Mutating a nanobody against an activator of Hsp90 ATPase-like protein

The target is an activator of Hsp90 ATPase-like protein from Bacteroidota, possibly a single domain of it.

Target sequence: MKKLEFKINIAANPQKVWDTMLNLETYQEWVGVSWPGSTYKGEWKQGQELRFVSTEGGGTLAKVEELQPQAYIFAKHIAVINNDGTEDRSSEIAQGWIGTTEAYTFTESNGGTELKVELHTSPEWESMFNEGWPDALAKLKEICERP

Starting nanobody, numbered sequentially rather than by an antibody scheme: EVQLVESGGGLVQPGGSLRLSCAASGRHSNFIVMAWYRQAPGKGRELVAGIDIVGTADYADSVKGRFTISRDNAKNTLYLQMNSLRPEDTAVYYCVATNRFLTLDQWARPELFDYWGQGTLVTVSS

Backbone model:
């Protein structure tokens, strides 16, 4: 597995960044700049499973392993979701995806928030994430900083 | 805008070899599945070979053992090495791609590939 890390400073407090990141409408807006049609189903709650999917493309099922409001999220991928909505735990893609992780750390700093995104993933996905995450985070910052 | 641009087609004698390349460019061009389709005159589009982002490859029965698909994720490039070419391999070859999570049997469904190149002609003739 390969560790990827992305950081951004946002001129908004951690509550605002947290709410904007996780609210479904704004989630779709900031994630969608890099991964069009992205949405999720489920609740952001420790121990719960979330379905992160695009309209026609499928996605992943993840378990929220740890959640500390306005401070930290740690999620682990547990299945691939095919474009027809079925879960896949056996294909080569699914085997490489299961057990990969996403972590989000919100650190209050100078009246704003430093958001750190940490991924532990397979090397094959590195180019997609390196291309997509900076643009998505820039959009999240833009939304948070709106008057 | 995503663009897929094929190259490497041409005229070759039976038993010969060609190597097709496809360069992907634009935002969101790190595709989960890429594939080669072909269309002979008067026939439908058919899957030749596919490969996913983790390197799992699958081939149409008619090309197994003769064709090899590969991809370079860092260069966003798809390849098809075609050996032992036959007249029935004559077709326009299309590079196709999707960001959908597909099962292997779905790779043969052309409507599930959102991006198509303009094609490169391969002619196998004596």
């Amino acid at each position: 597995m390969k560790k990827l890390e992305f950081k951004i400073n946002i001129a908004a407090n951690p509550q605002k960044v947290w709410d904007t990141m996780l609210n479904l409408e704004t989630y779709q807006e900031w994630v969608g700049v890099s991964w069009p049609g992205s949405t999720y189903k489920g609740e952001w709650k420790q121990g719960q499973e979330l379905r992160f999917v695009s309209t026609e493309g499928g996605g992943t099922l993840a378990k929220v392993e740890e959640l500390q409001p306005q401070a930290y999220i740690f999620a682990k991928h547990i299945a691939v979701i095919n474009n027809d909505g079925t879960e896949d735990r056996s294909s080569e893609i699914a085997q490489g995806w299961i057990g990969t992780t996403e972590a989000y750390t919100f650190t209050e700093s100078n009246g704003g928030t430093e958001l750190k995104v940490e991924l532990h993933t397979s090397p094959e996905w590195e180019s997609m994430f390196n291309e997509g995450w900076p643009d998505a985070l820039a959009k999240l910052k833009e939304i948070c900083e709106r008057p | 805008e995503v663009q897929l641009v094929e190259s490497g087609g041409g005229l070759v004698q039976p038993g010969g070899s060609l190597r097709l390349s496809c360069a992907a460019s634009g935002r969101h061009s790190n595709f989960i599945v890429m594939a080669w389709y072909r269309q002979a005159p008067g026939k439908g589009r058919e899957l030749v070979a596919g490969i996913d982002i983790v390197g799992t490859a699958d081939y149409a029965d008619s090309v197994k053992g003769r064709f090899t698909i590969s991809r370079d994720n860092a260069k966003n490039t798809l390849y098809l090495q075609m050996n032992s070419l036959r007249p029935e391999d004559t077709a326009v070859y299309y590079c196709v791609a999707t960001n959908r999570f597909l099962t292997l049997d779905q790779w043969a469904r052309p409507e599930l590939f959102d991006y198509w190149g303009q094609g490169t002609l391969v002619t196998v003739s004596s």

All structures and binding changes described here are computed predictions, not experimental observations.

Candidate 1. Arg100Lys and Gln106Tyr alter the nanobody's CDR3, where Arg100 forms a salt bridge with target Glu56 and Gln106 hydrogen-bonds to target Asn83. The pair is predicted to be roughly neutral, so the start remains the running best. Both new side chains touch the same partners but lose those polar bonds. Gains elsewhere, including a hydrogen bond from binder His28 to target Asp135, may compensate.

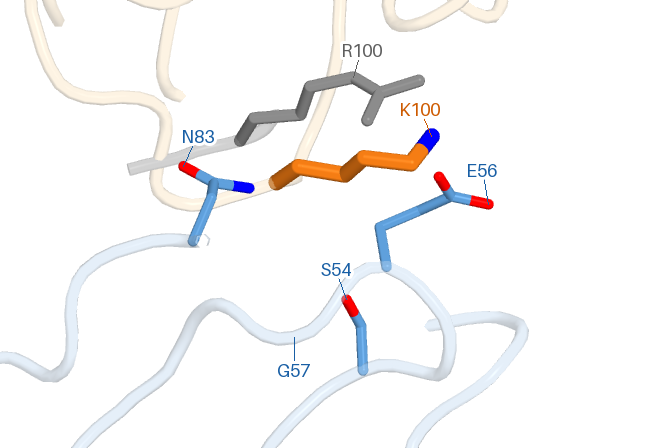
Arg100Lys near target Glu56 and Gly57, with the old side chain gray, the new one orange and target residues blue. The close-ups each come from a single predicted structure, whose polar contacts are dashed; the text counts only contacts that most of the models share.

Candidate 2. Arg27Lys changes a CDR1 residue that pairs with target Asp135. Phe101Tyr adds a hydroxyl to a CDR3 ring nestled among target Gly58, Gly59, Val80, Ile93 and Trp125. This candidate ranks far worse and cannot be placed reliably on the target. The hydroxyl may not fit that largely nonpolar site, though lysine's shorter reach could also matter.

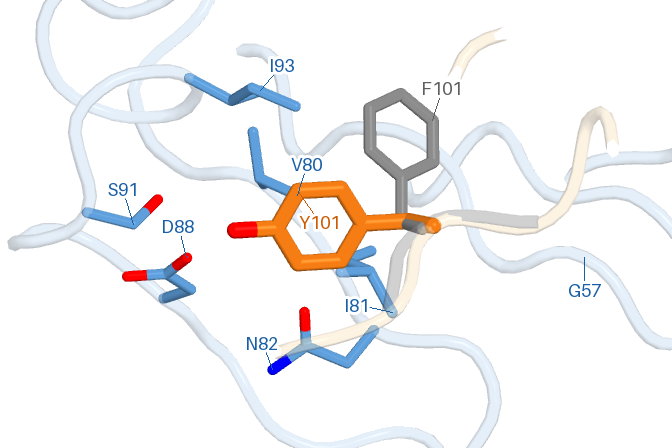
Phe101Tyr laid onto the earlier pose, near target Gly57, Val80 and Ile93.

Candidate 3. Ile53Trp enlarges a CDR2 residue lying against target Glu124 and Trp125, while Phe101His replaces the ring beside target Val80 and Ile93. Together they are predicted to be strongly deleterious. No dependable pose emerges; crowding by tryptophan and histidine's greater polarity are both plausible causes.

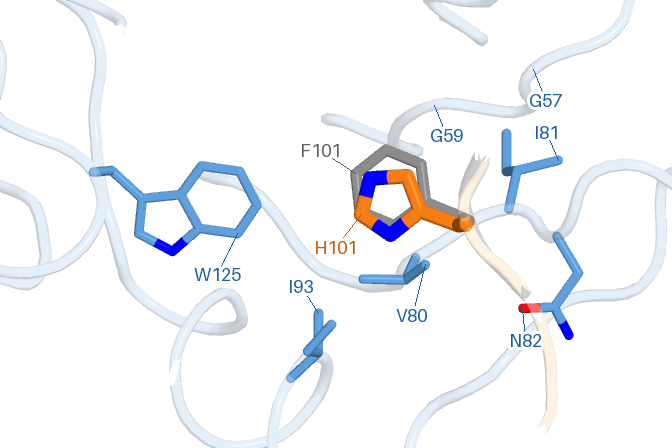
Phe101His superimposed on the earlier pose, with target Val80, Ile93 and Trp125.

Candidate 4. In CDR1, Arg27Gly removes the salt bridge to target Asp135, and Asn30His replaces a residue that touches target Ser127 and Met128 and hydrogen-bonds to Glu131. The result is superior by the score and becomes the running best. Gly27 makes no lasting contact, but His30 keeps asparagine's interactions and also rests against target Glu131. Binder His28 gains a hydrogen bond to target Asp135. Fuller coverage of this helix may explain the gain, although the two mutations are not tested separately.

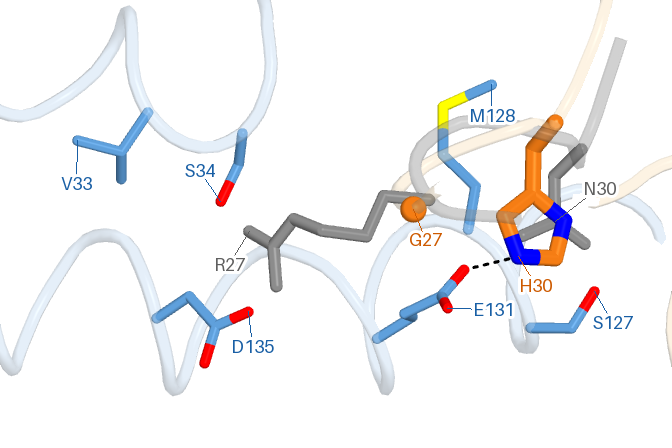
Asn30His and Arg27Gly beside target Ser127, Met128, Glu131 and Asp135.

Candidate 5. His28Thr replaces a CDR1 ring contacting target Ser34, Glu131 and Asp135, and Gln106Thr shortens a residue that now only grazes target Asn83. The design ranks far worse than the running best. Neither threonine holds a contact, and the nanobody shifts. Since histidine had the more extensive interactions, its loss is the likelier cause.

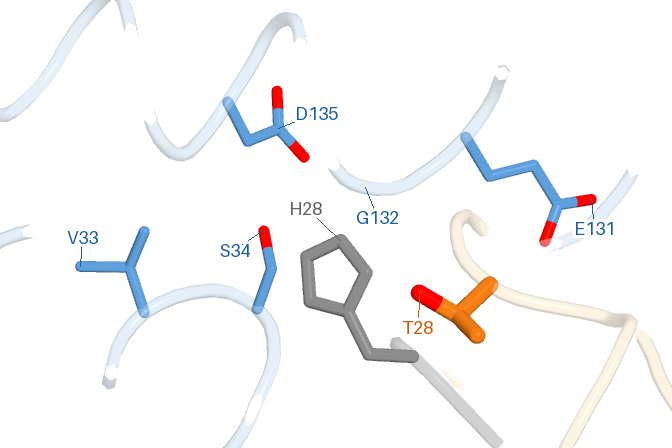
His28Thr with target Ser34, Glu131 and Asp135.

Candidate 6. Ile53Met and Phe101Leu change two binder residues that both lean on target Ile93 and Trp125. By the score, the combination is greatly inferior. The nanobody adopts a different pose in which neither new side chain steadily engages the target. Both replacements are hydrophobic, which suggests that this patch also requires a particular shape.

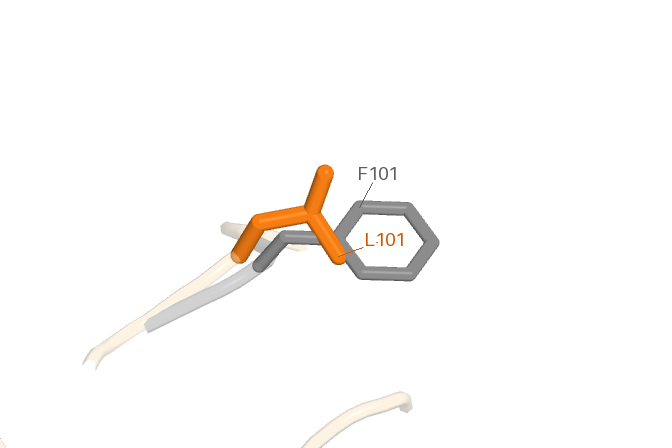
Phe101Leu with the old binder laid onto the new pose, and no target residue near enough to draw.

Candidate 7. Phe101Gln replaces the ring that spans the target's Gly58, Val80 and Trp125, and Leu102Thr changes its CDR3 neighbor, which rests on target Asn83. The predicted effect is severely deleterious, and the model finds no convincing pose. Smaller polar side chains probably cannot replace the nonpolar surface this loop buries.

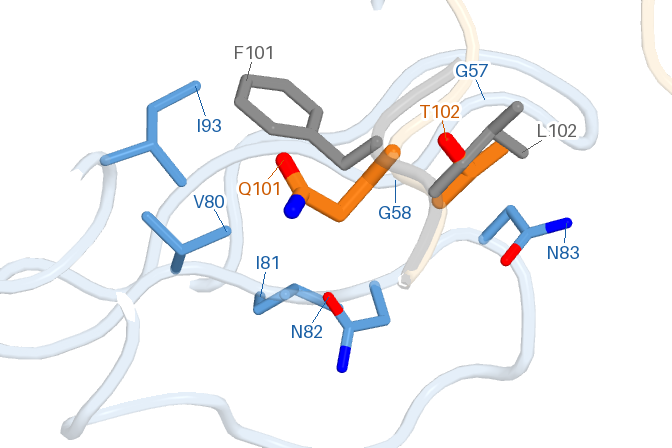
Phe101Gln and Leu102Thr placed on the earlier pose, near target Val80, Asn83 and Ile93.

Candidate 8. Ile32Tyr in CDR1 and Ile53Phe in CDR2 put aromatic rings in place of two isoleucines that touch target Trp125. This variant ranks far worse, with its placement uncertain. The space around the tryptophan may suit compact, branched side chains better than rings.

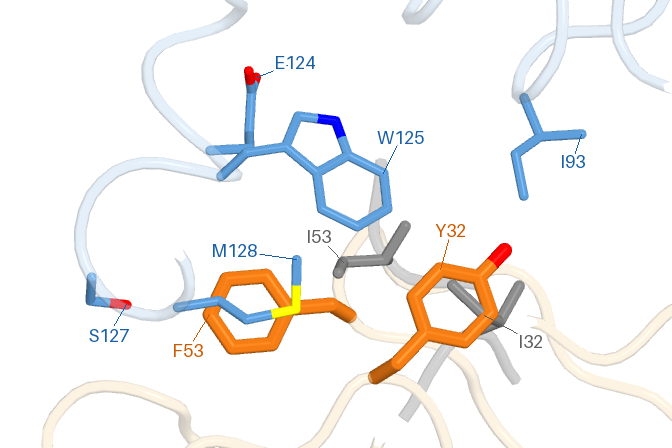
Ile32Tyr and Ile53Phe with target Ile93, Trp125 and Met128.

Candidate 9. His28Phe removes the group that hydrogen-bonds to target Asp135. Phe101Pro alters a residue whose backbone bonds to the backbones of target Gly57 and Asn83. The candidate is far inferior by the score and has no trustworthy pose. Proline lacks both the aromatic ring and a backbone NH, while phenylalanine cannot reproduce histidine's hydrogen bond, so either mutation could be responsible.

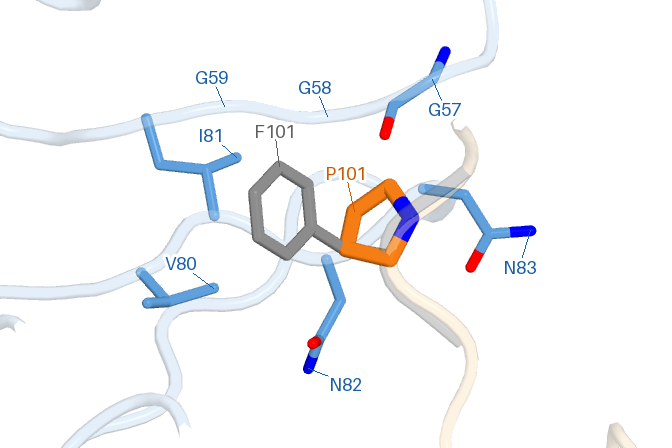
Phe101Pro overlaid on the earlier pose, with target Gly57, Val80 and Asn83.

Candidate 10. Ser29Ala changes a CDR1 residue that brushes target Glu131, and Gly55Lys adds a side chain at a CDR2 position with no stable contact. The pair is predicted to be beneficial, and both mutations join the running best. Ala29 remains peripheral, whereas Lys55 lies against target Glu124 and forms a salt bridge with it. Binder Asn73, in the framework, also gains a hydrogen bond to that glutamate, and the backbone of binder His28 bonds to target Glu131. The new charge pair is a likely reason, though alanine may contribute.

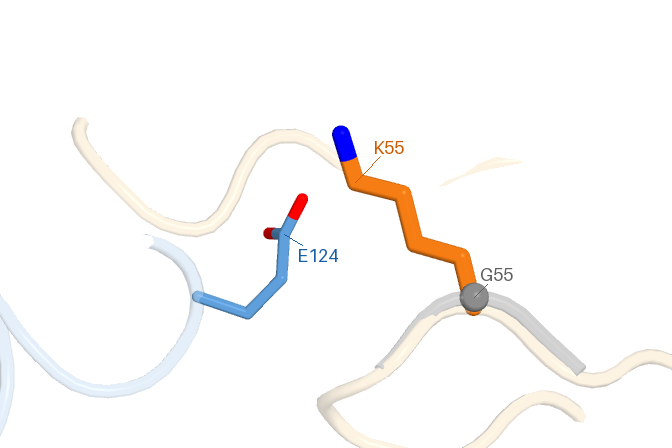
Gly55Lys next to target Glu124.

Candidate 11. Gly26Leu changes a CDR1 position without a steady partner, while Arg100Thr removes the arginine that grips both the side chain and backbone of target Glu56. The design ranks far worse than the running best. Leu26 finds no partner either, Thr100 only skims the target, and binder Lys55 loses its bridge to target Glu124. Losing both charge pairs could explain the drop, as could reduced flexibility at position 26.

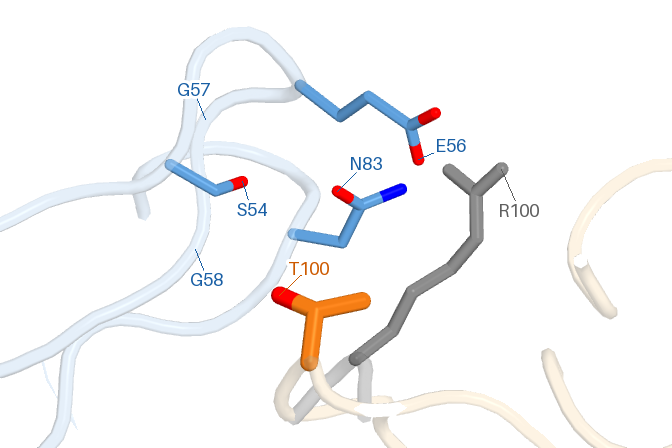
Arg100Thr among target Ser54, Glu56, Gly58 and Asn83.

Candidate 12. Gly26Tyr places a ring at the same noncontacting position, and Ile53Met replaces the branched residue against target Ile93 and Trp125. The prediction is strongly deleterious. Met53 retains only the tryptophan contact, and binder His28 loses its hydrogen bonds to target Glu131 and Asp135. Tyrosine may disturb CDR1 while methionine fits its patch less closely.

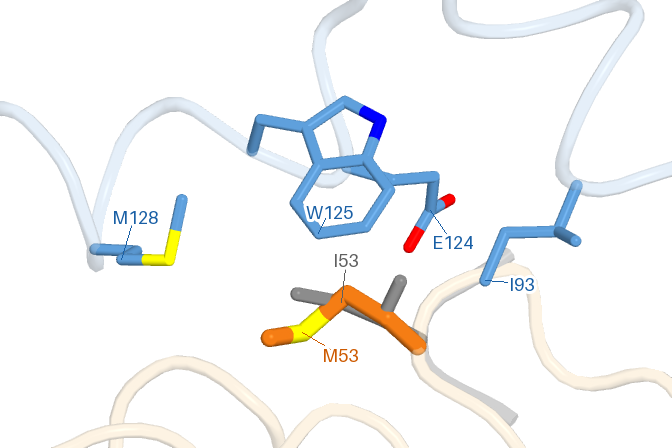
Ile53Met near target Ile93 and Trp125.

Candidate 13. His30Asn restores the starting residue opposite target Ser127, Met128 and Glu131, and Ile32Gln puts an amide beside target Trp125. This pair is much inferior by the score, yielding no reliable pose. Asn30 supports a defined interface in the start, so suspicion falls more on the lost hydrophobic contact at position 32, although both may matter.

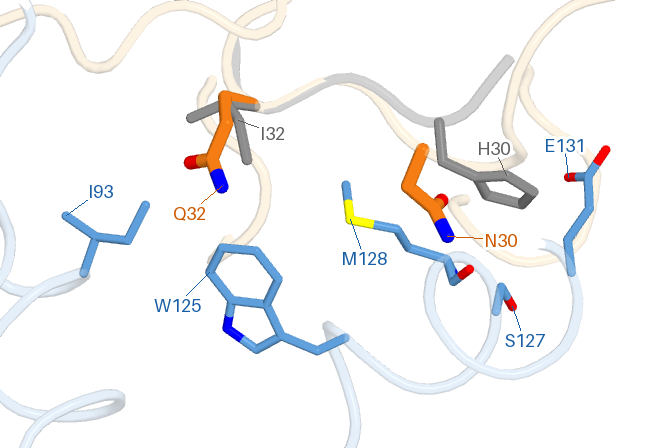
His30Asn and Ile32Gln mapped onto the earlier pose, with target Trp125, Met128 and Glu131.

Candidate 14. Ile53Val trims the side chain touching target Ile93 and Trp125, and Asn99Phe enlarges a CDR3 residue that scarcely reaches target Gly57. The candidate ranks worse. Val53 keeps both partners and Phe99 stays marginal, so these contacts do not explain the result. Elsewhere, binder His28 loses its backbone bond to target Glu131.

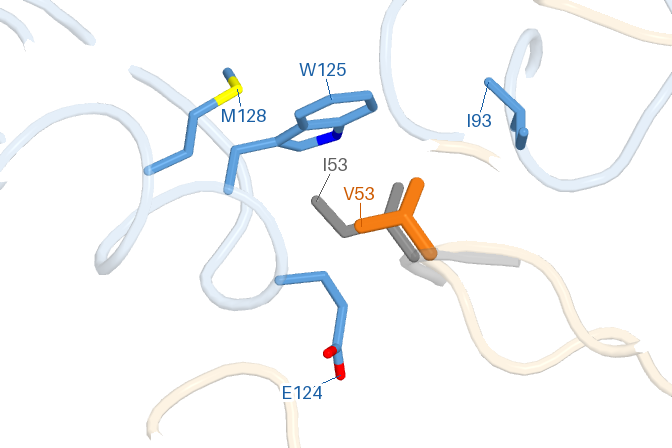
Ile53Val beside target Ile93 and Trp125.

Candidate 15. His28Gly and His30Trp replace both CDR1 histidines, which hydrogen-bond to target Asp135 and Glu131, respectively. The combination is predicted to be deleterious. Gly28 has no persistent contact, and Trp30 rests on target Trp35 and Met128 without histidine's hydrogen bond. Binder Lys55 also loses its bridge to target Glu124. The new packing apparently does not repay the lost polar interactions.

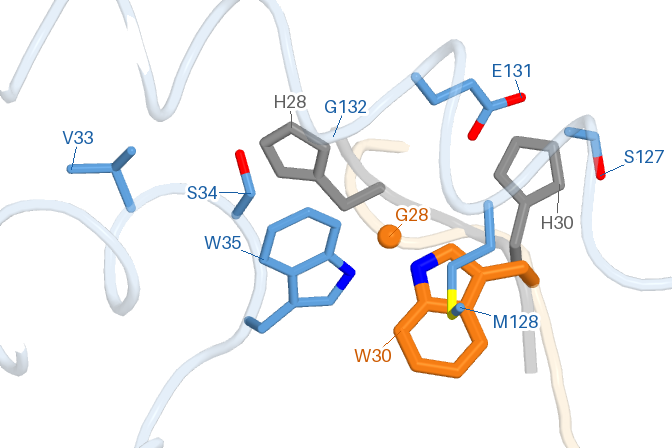
His30Trp and His28Gly with target Ser34, Trp35, Met128 and Glu131.

Candidate 16. Gly27Arg returns arginine to a position that only grazes target Glu131, and Arg109Ala shortens a CDR3 residue with no steady target contact. This candidate ranks better and becomes the running best. Arg27 again forms a salt bridge with target Asp135, while Ala109 remains unengaged. The restored bridge is the simplest explanation, and it suggests that candidate 4 improved despite losing arginine. An indirect effect of Ala109 remains possible.

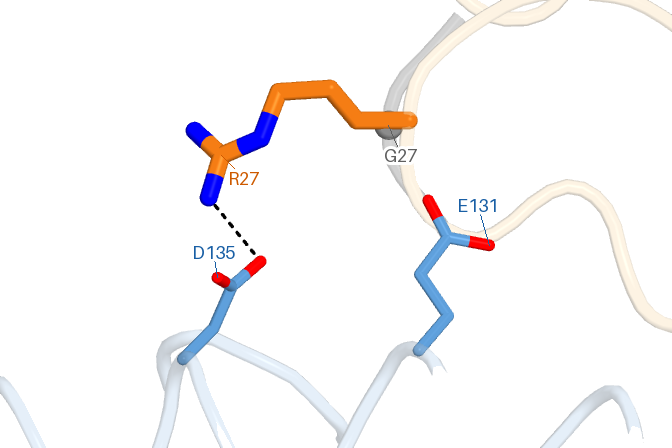
Gly27Arg near target Glu131 and Asp135.

Candidate 16 is the overall best. It ranks far better than the start, has a confidently predicted interface, and carries Ser29Ala, Asn30His, Gly55Lys and Arg109Ala.

Final sequence: EVQLVESGGGLVQPGGSLRLSCAASGRHAHFIVMAWYRQAPGKGRELVAGIDIVKTADYADSVKGRFTISRDNAKNTLYLQMNSLRPEDTAVYYCVATNRFLTLDQWAAPELFDYWGQGTLVTVSS

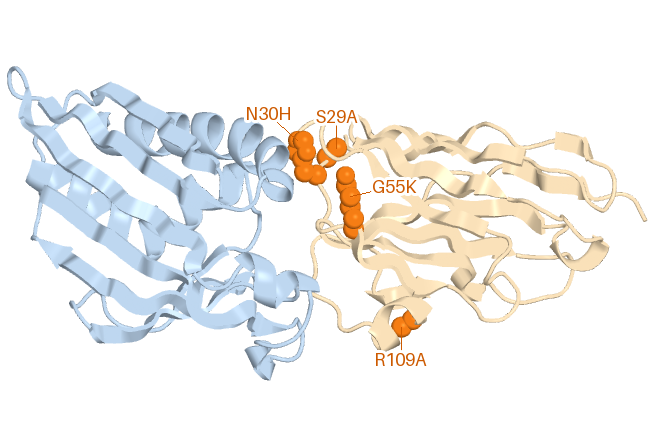
The final complex, with the target pale blue, the binder pale orange and side chains that differ from the start as orange spheres.

Against this target, the predictions favor a closely fitted hydrophobic center. Binder Phe101 lays its ring against target Gly58, Gly59, Val80, Ile93 and Trp125, while its backbone bonds to Gly57 and Asn83. The binder's branched Ile32, Ile53 and Val54 complete the packing around target Ile93 and Trp125.

Around that center, they favor positive charges and hydrogen-bonding groups facing the target's acids. Binder Arg27, Lys55 and Arg100 pair with target Asp135, Glu124 and Glu56, respectively. Binder His28 and His30 combine packing with hydrogen bonds along the target helix bearing Glu131 and Asp135.

The predictions disfavor polar or bulkier replacements in the center, loss of His28, and a short, uncharged residue at binder position 100, where lysine appears tolerated. Every candidate that replaces binder Gly26, Ile32, Ile53 or Phe101 also ranks worse. Because all mutations come in pairs, these preferences are inferences, best supported at repeatedly varied positions such as 53 and 101.